Biochemist: The surface this nanobody covers is a mostly greasy helical face on ribosome-binding factor A from Chloroflexota, edged by a short charged loop. The target sequence, which may be one domain of the protein, comes first, then the starting binder.
Target: MQASRRTERVNVLLRQKLSEIIAQEMKDPRLAHIITIVHVGISRDLRHAKVFTSVLGGPEESNAAVETLNAASGFLRRELTTRVSLKTIPFLSFILDNSIEEGTYILRKITEVGSKDSSEDTSDEQ
Starting binder: DVQLQESGGGLVQAGGSLRLSCAASGSPVLGFRSGWWRQAPGKEREFVARIYLAILKELADSVKGRFTISIDSAENTLALQMNRLKPEDTAVYYCFARLGGDYWGQGTQVTVSS

This is the structural model for those sequences.
């Protein structure tokens, strides 16, 4: 009972902080629309965390996004060490959420068509 | 320490094609947030294309339909395929990436003759 509640608190904390870190590194509000951390499942020894991620896009784009997040997992874990006061910071594995449906790729196509030149945001890129 | 190196620039006639590449050392994560900017003589640096997590790709209006941005995860390279080049595409092209900091390459010259 107590371990389960503590584990739940850690899962909620990790979900919140990882979402914040990813948003800060992207600096694009549309990404909160396309990528969402649904939940986190930390192991009982607190050394590994599965990060269930919803991705708005087709199967190929979704897999590539998760591969990219896993490639960045070392950086993301290091950012956590400065943002949470846990004795153990888990290694991260990003996993596609199994609730993603084919309708997701249609929304991505609409978003892709609507994308515009962002030359007025040049200062953000420097 | 992340370092970016562009390649593939050169001289080409109008209507031609070039493929720029950007290789990253010190970080495997070009696909996270990266892109291409360019600067013509006497002008300010301007946005050309960017990519986020291999999902969201944006191109400047002036290059839509002619340029394509892509990531090769296996080689950790960012590419810009430039087709139907015009003299106004003449510029130094810079690779940009962001993860834990902003990183720019040194640039590669693209010259399009009429």
């Amino acid at each position: 009972m107590q371990a389960s509640r503590r584990t739940e608190r850690v899962n909620v904390l990790l979900r919140q902080k990882l979402s914040e870190i990813i948003a800060q590194e992207m600096k694009d509000p549309r990404l909160a629309h396309i990528i969402t951390i649904v939940h986190v499942g930390i192991s009982r020894d607190l050394r590994h965390a599965k990060v269930f991620t919803s991705v708005l896009g087709g199967p190929e784009e979704s897999n590539a996004a998760v591969e990219t997040l896993n490639a960045a997992s070392g950086f993301l874990r290091r950012e956590l060490t400065t943002r949470v006061s846990l004795k153990t910071i888990p290694f991260l594995s990003f996993i596609l959420d199994n609730s993603i449906e084919e309708g997701t790729y249609i929304l991505r196509k609409i978003t892709e068509v609507g994308s515009k030149d962002s030359s007025e945001d040049t200062s953000d890129e420097q | 320490d992340v370092q970016l190196q562009e390649s593939g620039g050169g001289l080409v006639q109008a209507g031609g094609s070039l493929r720029l590449s950007c290789a990253a050392s010190g970080s495997p994560v070009l696909g996270f947030r990266s892109g291409w900017w360019r600067q013509a003589p006497g002008k300010e640096r301007e946005f050309v294309a960017r990519i986020y997590l291999a999902i969201l790709k944006e191109l400047a209006d002036s290059v839509k339909g002619r340029f394509t941005i892509s990531i090769d995860s296996a080689e950790n390279t960012l590419a810009l395929q430039m087709n139907r080049l015009k003299p106004e595409d003449t510029a130094v092209y810079y690779c940009f990436a962001r993860l834990g900091g902003d990183y720019w390459g040194q640039g590669t010259q693209v010259t399009v003759s009429s």
How does the binder sit there?

Structural biologist: Its CDR2 does much of the covering. Binder Leu53 and Ile55 lie over target Met26, Ile35 and Ala65, while binder Tyr52 reaches Asp28 in the charged loop. From CDR1, Phe32 meets target Glu25, Met26, Thr68 and Ala72; from CDR3, Leu99 meets Phe75. Numbering simply counts along each chain, not by an antibody scheme. The structures and the binding outcomes alike are computer estimates; nothing here has been measured.

Biochemist: Take CDR3 first, with Phe96→Asn plus Leu99→Asn. Phe96 has no steady target contact, and Leu99 rests on target Phe75. Does the binder become less sticky toward the target?

Structural biologist: Yes, much less sticky, by prediction, so the starting design stays the best design so far. Asn99 only grazes target Phe75 and Arg78, and the whole pose shifts. The shorter side chain may simply reach less of the target, but with two swaps made together, neither can be blamed alone.

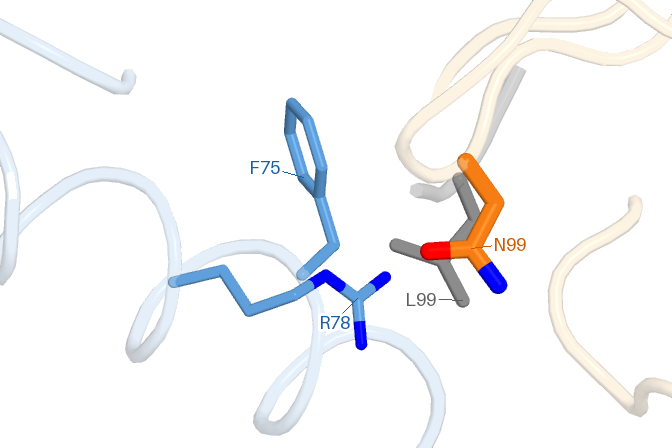
Close-up of Leu99→Asn, old side chain gray and new one orange, with target Phe75 and Arg78 in blue. Each close-up shows one of several predicted models, with close polar atoms joined by dashes; only those that persist from model to model count as bonds in the text.

Biochemist: Now Leu53→Trp plus Phe96→His. Leu53 sits in CDR2 against target Met26, Ile35, Ala65, Thr68 and Leu69; Phe96 again touches nothing steadily. Would you estimate that this improves, impairs or maintains binding?

Structural biologist: It likely impairs binding, and by a large margin, so the starting design is kept. Trp53 gains target Ile22 but gives up Ala65 and Thr68, and Tyr52 loses its contact with Asp28. A side chain this large may fit poorly where a leucine sat, though the His96 swap could contribute too.

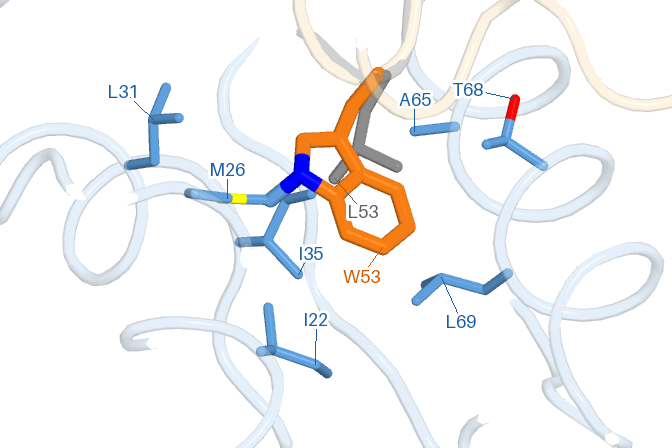
Close-up of Leu53→Trp, with target residues including Ile22, Met26, Ile35 and Leu69.

Biochemist: Gly31→His is a single swap in CDR1, where the glycine just grazes target Thr68. How does this variant compare with the best design so far?

Structural biologist: It is predicted to bind far worse, and is set aside. His31 does press on Thr68, but nearby Val29 loses Ala72 and Ile55 loses Val55. The likely reason is bulk: a side chain where there was none may push its neighbors off their contacts.

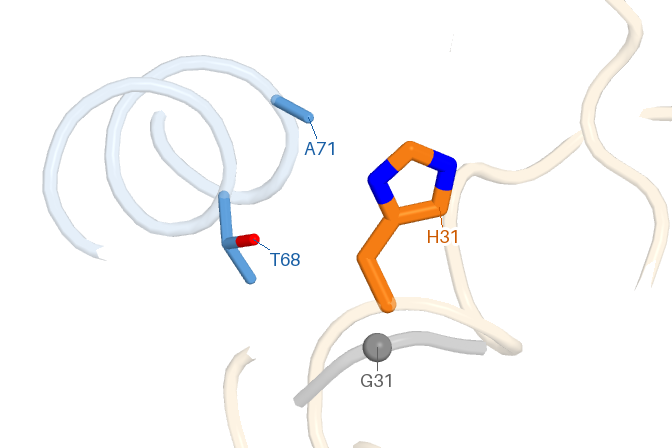
Close-up of Gly31→His, with target Thr68 and Ala71.

Biochemist: For my report, a short answer on Arg33→Lys plus Tyr52→Lys, please. Arg33, in CDR1, hydrogen-bonds to the backbone of target Met26 and lies against it; Tyr52, in CDR2, contacts Met26 and Asp28 and hydrogen-bonds to Asp28. What is the expected effect?

Structural biologist: Expected to enhance binding, a plain gain, so this double variant becomes the best design so far. Lys52 forms a salt bridge with target Asp28 and hydrogen-bonds to the backbone of Met26, while Lys33 now bonds to the backbone of Glu25. Placing a positive charge beside Asp28 probably helps, but the two swaps are not separated.

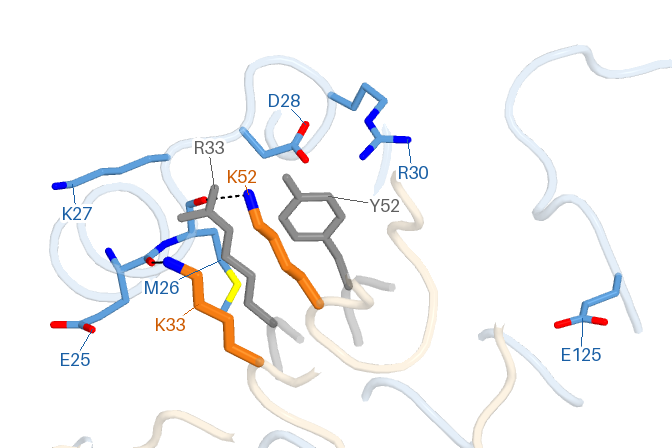
Close-up of Tyr52→Lys and Arg33→Lys, with target residues including Glu25, Met26 and Asp28.

Biochemist: On that new background, consider Leu56→Asn in CDR2. Leu56 now touches target Asp28, Arg30 and Leu31. In what direction, if any, would the swap move binding?

Structural biologist: Downward, the prediction says, so the Lys33 and Lys52 design stays in front. Asn56 keeps only Leu31, and Lys33 loses its hydrogen bond to Glu25. A shorter, polar side chain is probably a poorer partner for the greasy Leu31.

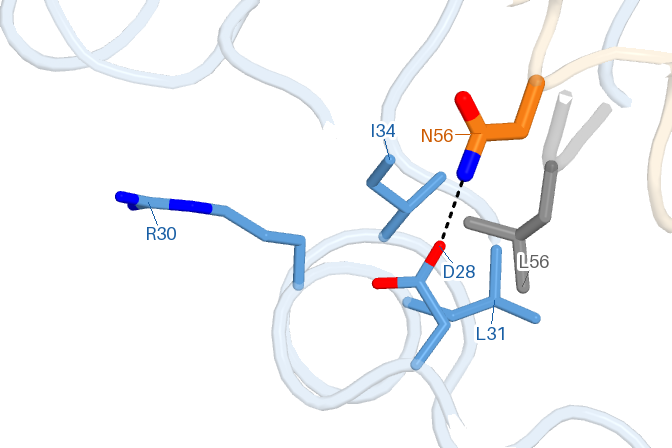
Close-up of Leu56→Asn, with target Asp28, Arg30, Leu31 and Ile34.

Biochemist: What about keeping both positions greasy, with Leu53→Ile plus Leu56→Phe? Leu53 now covers target Met26, Ile35 and Leu69, and Leu56 has the contacts we just covered. Does predicted binding survive intact?

Structural biologist: No, it weakens greatly in the prediction, and the best design so far is unchanged. Ile53 keeps all three contacts and adds Ala65, whereas Phe56 trades Asp28 and Arg30 for Ile34. Altered side-chain shape may matter, but the contacts don't explain so large a drop, nor which swap causes it.

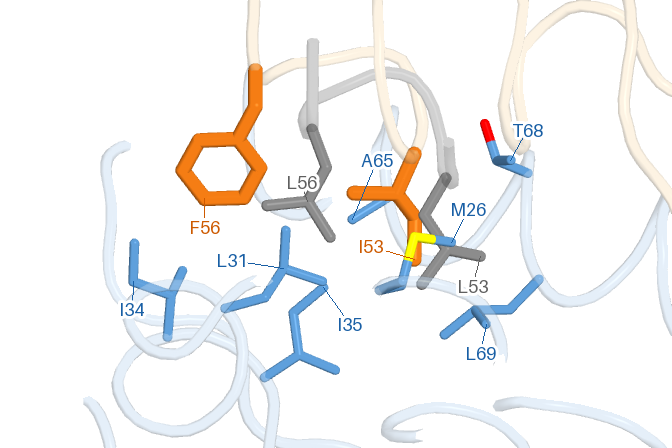
Close-up of Leu53→Ile and Leu56→Phe, with target residues including Met26, Leu31, Ile34 and Ile35.

Biochemist: Try Lys52→Arg plus Gly101→Ser. Lys52 holds the salt bridge to target Asp28 and the bond to the backbone of Met26; Gly101, in CDR3, has no steady contact. Does this make the binder less sticky?

Structural biologist: Yes, less sticky, according to the prediction, and the variant is not carried forward. Arg52 keeps the salt bridge and the backbone bond, but it also comes close to target Arg30, and Lys33 loses its bond to Glu25. Repulsion between the two arginines is a likely cost, though Ser101 changed at the same time.

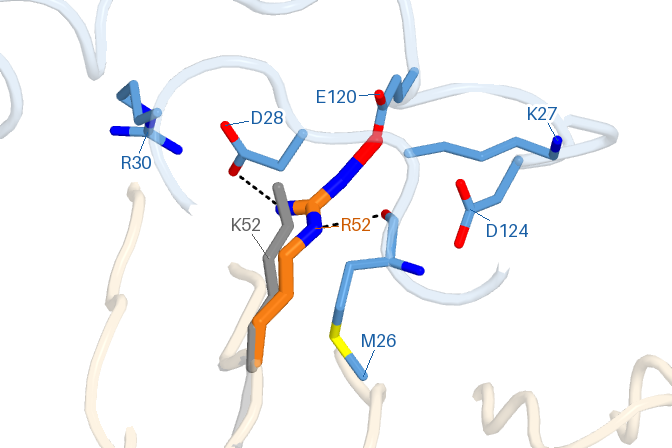
Close-up of Lys52→Arg, with target residues including Met26, Asp28 and Arg30.

Biochemist: Leu59→Ile lies at the far end of CDR2, where the leucine has no steady target contact. Does it improve, impair or maintain binding, at a guess?

Structural biologist: It likely maintains binding; the prediction puts it about level, so the best design so far stays put. Ile59 has no steady contact either. One greasy side chain replaces another of the same size away from the target, which probably explains the small effect.

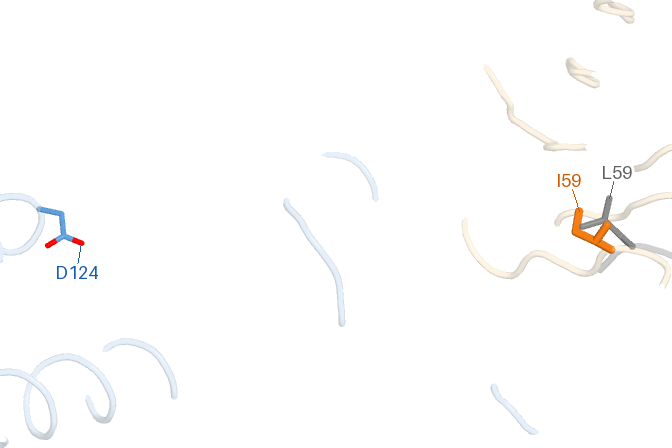
Close-up of Leu59→Ile, with target Asp124.

Biochemist: Ser34→Ala is at the end of CDR1, and the serine doesn't touch the target. Following this swap, how does the binder compare with the best design so far?

Structural biologist: It is predicted to bind comparably, so nothing changes hands. Ala34 makes no contact, as before. Leu56 loses Asp28 and Leu99 loses Ala72, apparently at little cost. Removing one small hydroxyl away from the interface is probably too minor a change to matter.

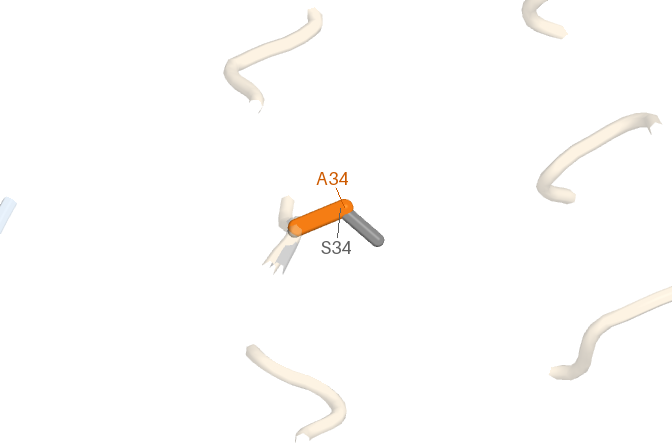
Close-up of Ser34→Ala, with no target residue close enough to be drawn.

Biochemist: Back to position 53, this time alone: Leu53→Gly. The leucine covers target Met26, Ile35 and Leu69. What is the expected effect, in short?

Structural biologist: Expected to diminish binding severely, so the leucine stays. Gly53 merely skims Met26, Ile35 and Ala65. Phe32 also loses Phe75, and both lysines lose their bonds to the target's backbone. With no side chain, glycine leaves a greasy patch uncovered, which is the likeliest cause.

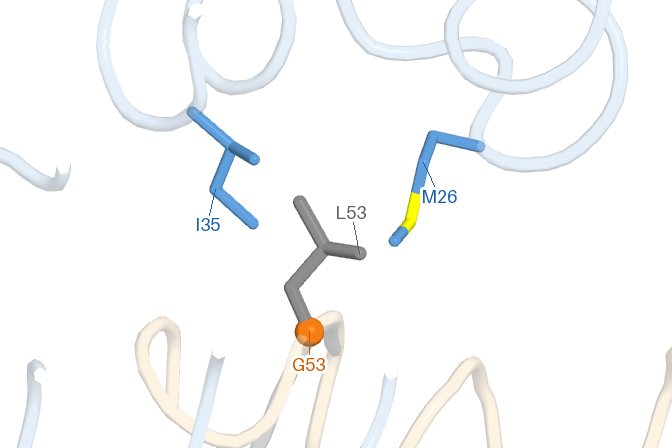
Close-up of Leu53→Gly, with target Met26 and Ile35.

Biochemist: And Leu53→Tyr, which fills the same spot with a ring carrying a hydroxyl? In what direction would it move binding?

Structural biologist: Downward, and steeply, in the prediction; the best design so far still has Leu53. The model can't place this variant on the target with any confidence, so there are no new contacts to interpret. Tyrosine's added size and polarity may suit this greasy spot poorly, but that is only an inference.

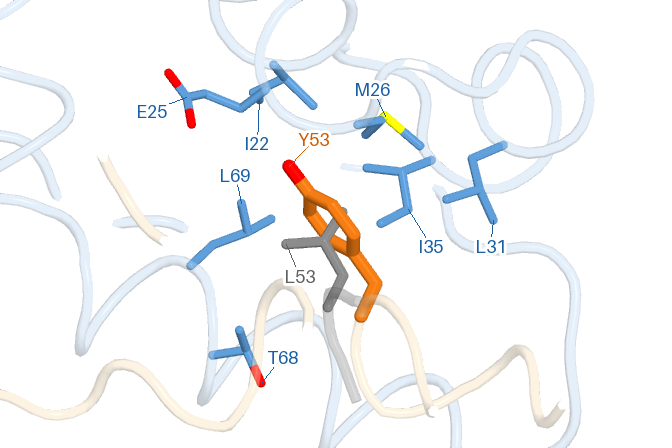
Close-up of Leu53→Tyr, with target residues including Met26, Ile35 and Leu69.

Biochemist: Phe32→Thr changes CDR1's main contact residue. The phenylalanine meets target Glu25, Met26, Ala72, Phe75 and Leu76. Does predicted binding survive that?

Structural biologist: No, it weakens drastically by prediction, so Phe32 is retained. Thr32 touches only Thr68, the pose shifts, and Leu99 loses Ala72. A small, partly polar side chain can't cover the greasy area a phenyl ring does, which probably accounts for much of the loss.

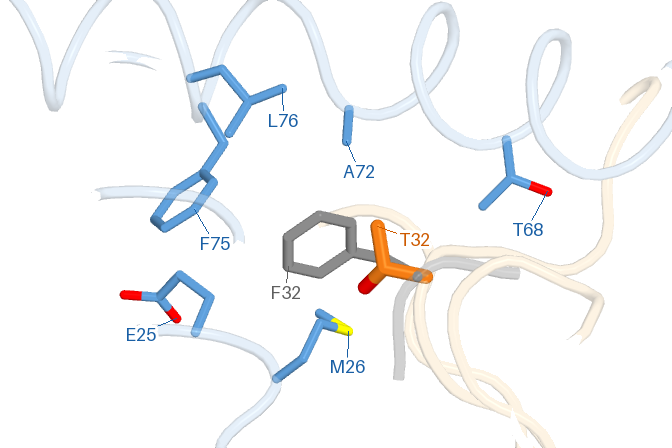
Close-up of Phe32→Thr, with target residues including Met26, Thr68, Ala72 and Phe75.

Biochemist: Next, remove both lysine charges: Lys33→Asn plus Lys52→Gln. Lys33 bonds to the backbone of target Glu25, while Lys52 bonds to the backbone of Met26 and pairs with Asp28. Is the binder less sticky then?

Structural biologist: Yes, predicted to be less sticky, so both lysines stay in the best design so far. Asn33 and Gln52 keep those backbone hydrogen bonds, but the salt bridge to Asp28 is gone. Losing that charge pairing is a reasonable explanation, although the two swaps can't be judged separately.

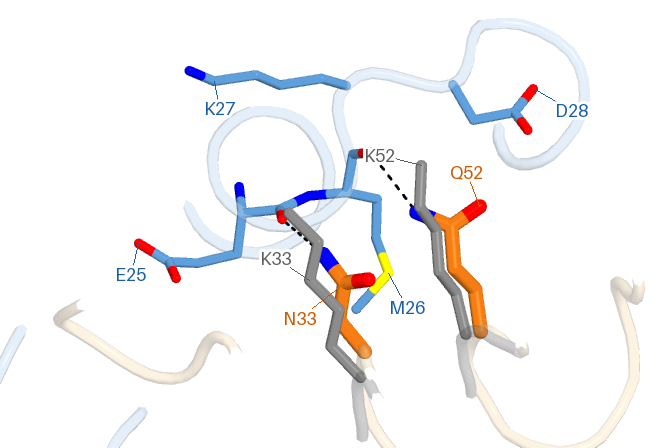
Close-up of Lys52→Gln and Lys33→Asn, with target residues including Glu25, Met26 and Asp28.

Biochemist: Gly31→Val puts a compact greasy side chain where glycine only skims target Thr68. Would that improve, impair or maintain binding?

Structural biologist: It likely impairs binding, a plain loss, and Gly31 remains. Val31 gains real contact with Thr68 and Ala71, yet the pose shifts and Leu99 loses Ala72. As with histidine here, the added bulk may cost more than its new contacts return.

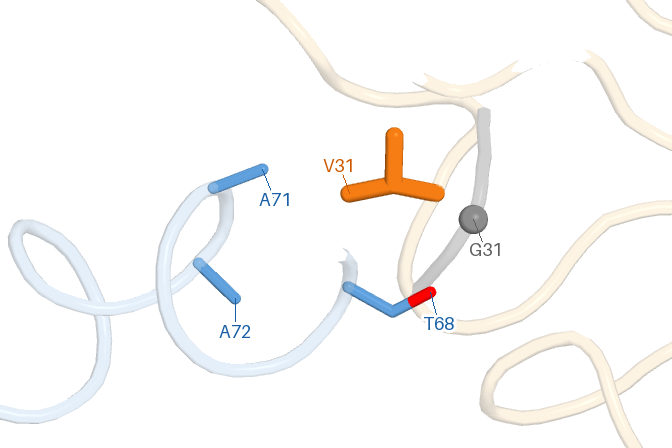
Close-up of Gly31→Val, with target Thr68, Ala71 and Ala72.

Biochemist: Gly31→Gln plus Leu53→Phe touches both loops. Gly31 grazes Thr68, and Leu53 covers Met26, Ile35 and Leu69. How would this variant compare with the best design so far?

Structural biologist: Far worse, by prediction, so neither swap is kept. Gln31 hydrogen-bonds to target Thr68, and Phe53 touches Ile22, Met26, Ile35, Ala65 and Leu69. Even so, the pose shifts and both lysines lose their backbone bonds. Extra size at one or both positions may force the move; the pairing hides which.

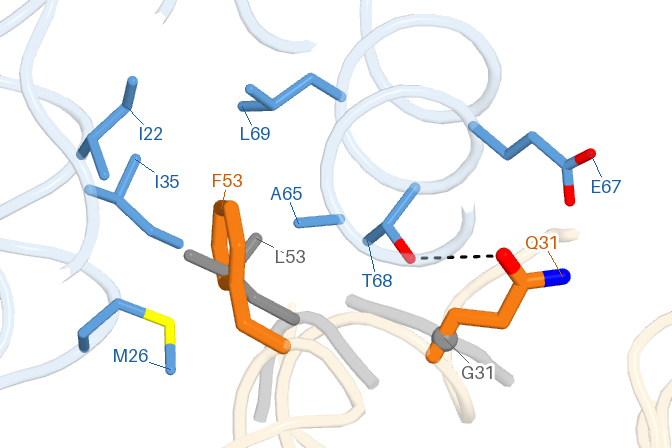
Close-up of Leu53→Phe and Gly31→Gln, with target residues including Met26, Ile35, Thr68 and Leu69.

Biochemist: Consider Phe32→Ile plus Gly100→Tyr. Phe32 has its five target contacts, and Gly100, in CDR3, just skims Phe75 and Arg78. What effect should I report as expected?

Structural biologist: Expected to diminish binding by a large amount, so the best design so far is untouched. Ile32 keeps Met26 and Ala72 but drops Glu25, Phe75 and Leu76. Tyr100 does settle on Phe75 and Arg78. The smaller, ringless side chain at 32 may be costly, but Tyr100 could also be responsible.

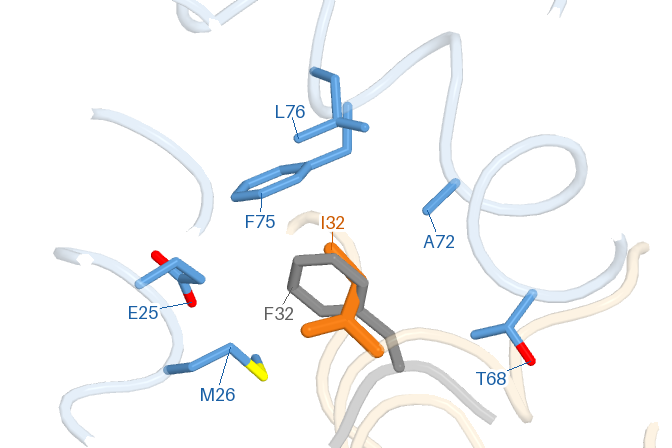
Close-up of Phe32→Ile, with target residues including Met26, Ala72, Phe75 and Leu76.

Biochemist: Then Phe32→His plus Ile55→Thr. Besides Phe32's contacts, this alters Ile55 in CDR2, which lies on target Ile34, Ile35, Glu61 and Ala65. Which way does binding move, if at all?

Structural biologist: Downward, by a wide margin in the prediction, so both original residues stay. His32 holds only Met26, and Thr55 only Glu61. Both swaps put more polar side chains on a greasy surface, a likely reason for the loss, but their shares can't be divided.

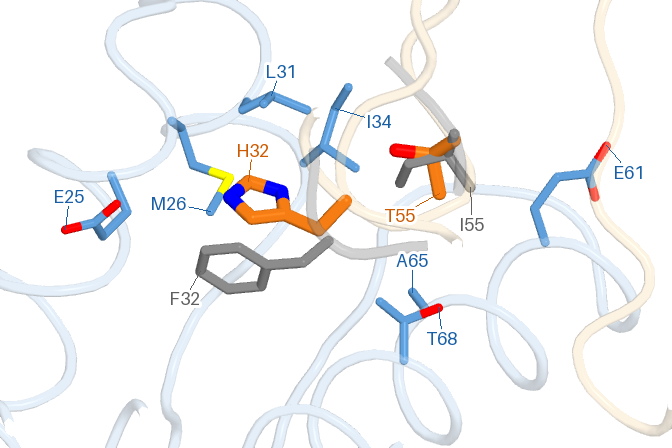
Close-up of Phe32→His and Ile55→Thr, with target residues including Met26, Ile34, Glu61 and Ala65.

Biochemist: Finally, Leu99→Glu in CDR3. The leucine rests on target Ala72 and Phe75. Does predicted binding survive a negative charge there?

Structural biologist: Yes, and it improves plainly in the prediction, making this the new best design so far. Glu99 keeps Phe75 but loses Ala72. Lys52 gains a contact with Asp28, while Leu56 gives up Asp28 and Leu31. Those changes don't clearly explain the gain, so I would leave its cause open.

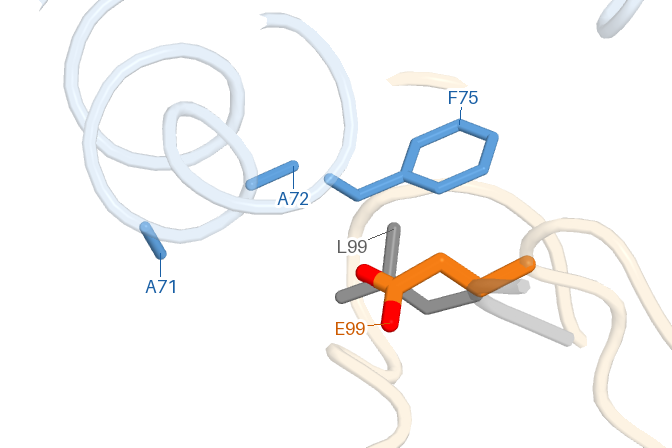
Close-up of Leu99→Glu, with target Ala71, Ala72 and Phe75.

Biochemist: So which design ends up best overall, and how does it differ from the start?

Structural biologist: It is the one carrying Arg33→Lys, Tyr52→Lys and Leu99→Glu, predicted to bind far better than the starting design, with a confidently modelled interface.
Final binder: DVQLQESGGGLVQAGGSLRLSCAASGSPVLGFKSGWWRQAPGKEREFVARIKLAILKELADSVKGRFTISIDSAENTLALQMNRLKPEDTAVYYCFAREGGDYWGQGTQVTVSS

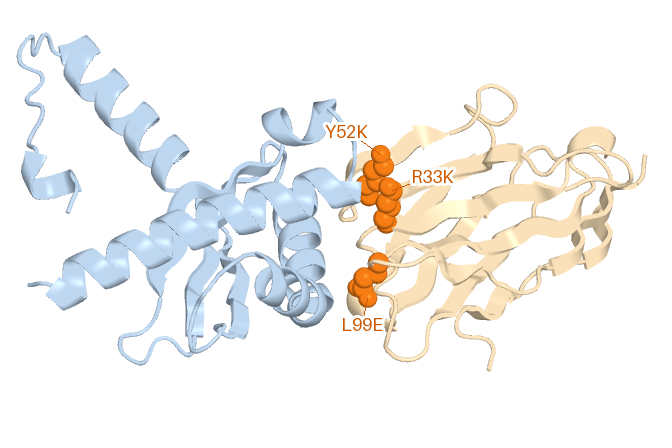
The whole final complex, target pale blue and binder pale orange, with the side chains that differ from the start as orange spheres.

Biochemist: What, then, does this target want from a binder?

Structural biologist: The predictions favor a greasy core with well-placed charge beside it. At 53, keep leucine: glycine and tyrosine each fail badly alone, and tryptophan, isoleucine and phenylalanine fail in pairs. At 32, keep phenylalanine, which covers Met26, Ala72, Phe75 and Leu76; threonine alone is very costly, and isoleucine and histidine do no better in pairs. Leucine suits 56, where asparagine alone weakens binding. Ile55 looks useful too, but was only tested alongside a change at 32.

Near Asp28, the predictions favor lysine at 52, with lysine at 33 bonding to the backbone of Glu25. Those two arrived together, so their separate worth is unknown. Avoid side chains at 31, where histidine and valine each hurt alone. At 99, glutamate is favored over leucine, for reasons the contacts leave unclear; asparagine did poorly there, but only in a pair and on the starting background. Positions 34 and 59, away from the target, tolerate the mild swaps tried. The broader lesson is that a new contact isn't automatically a gain: several variants add one and are still predicted to bind worse.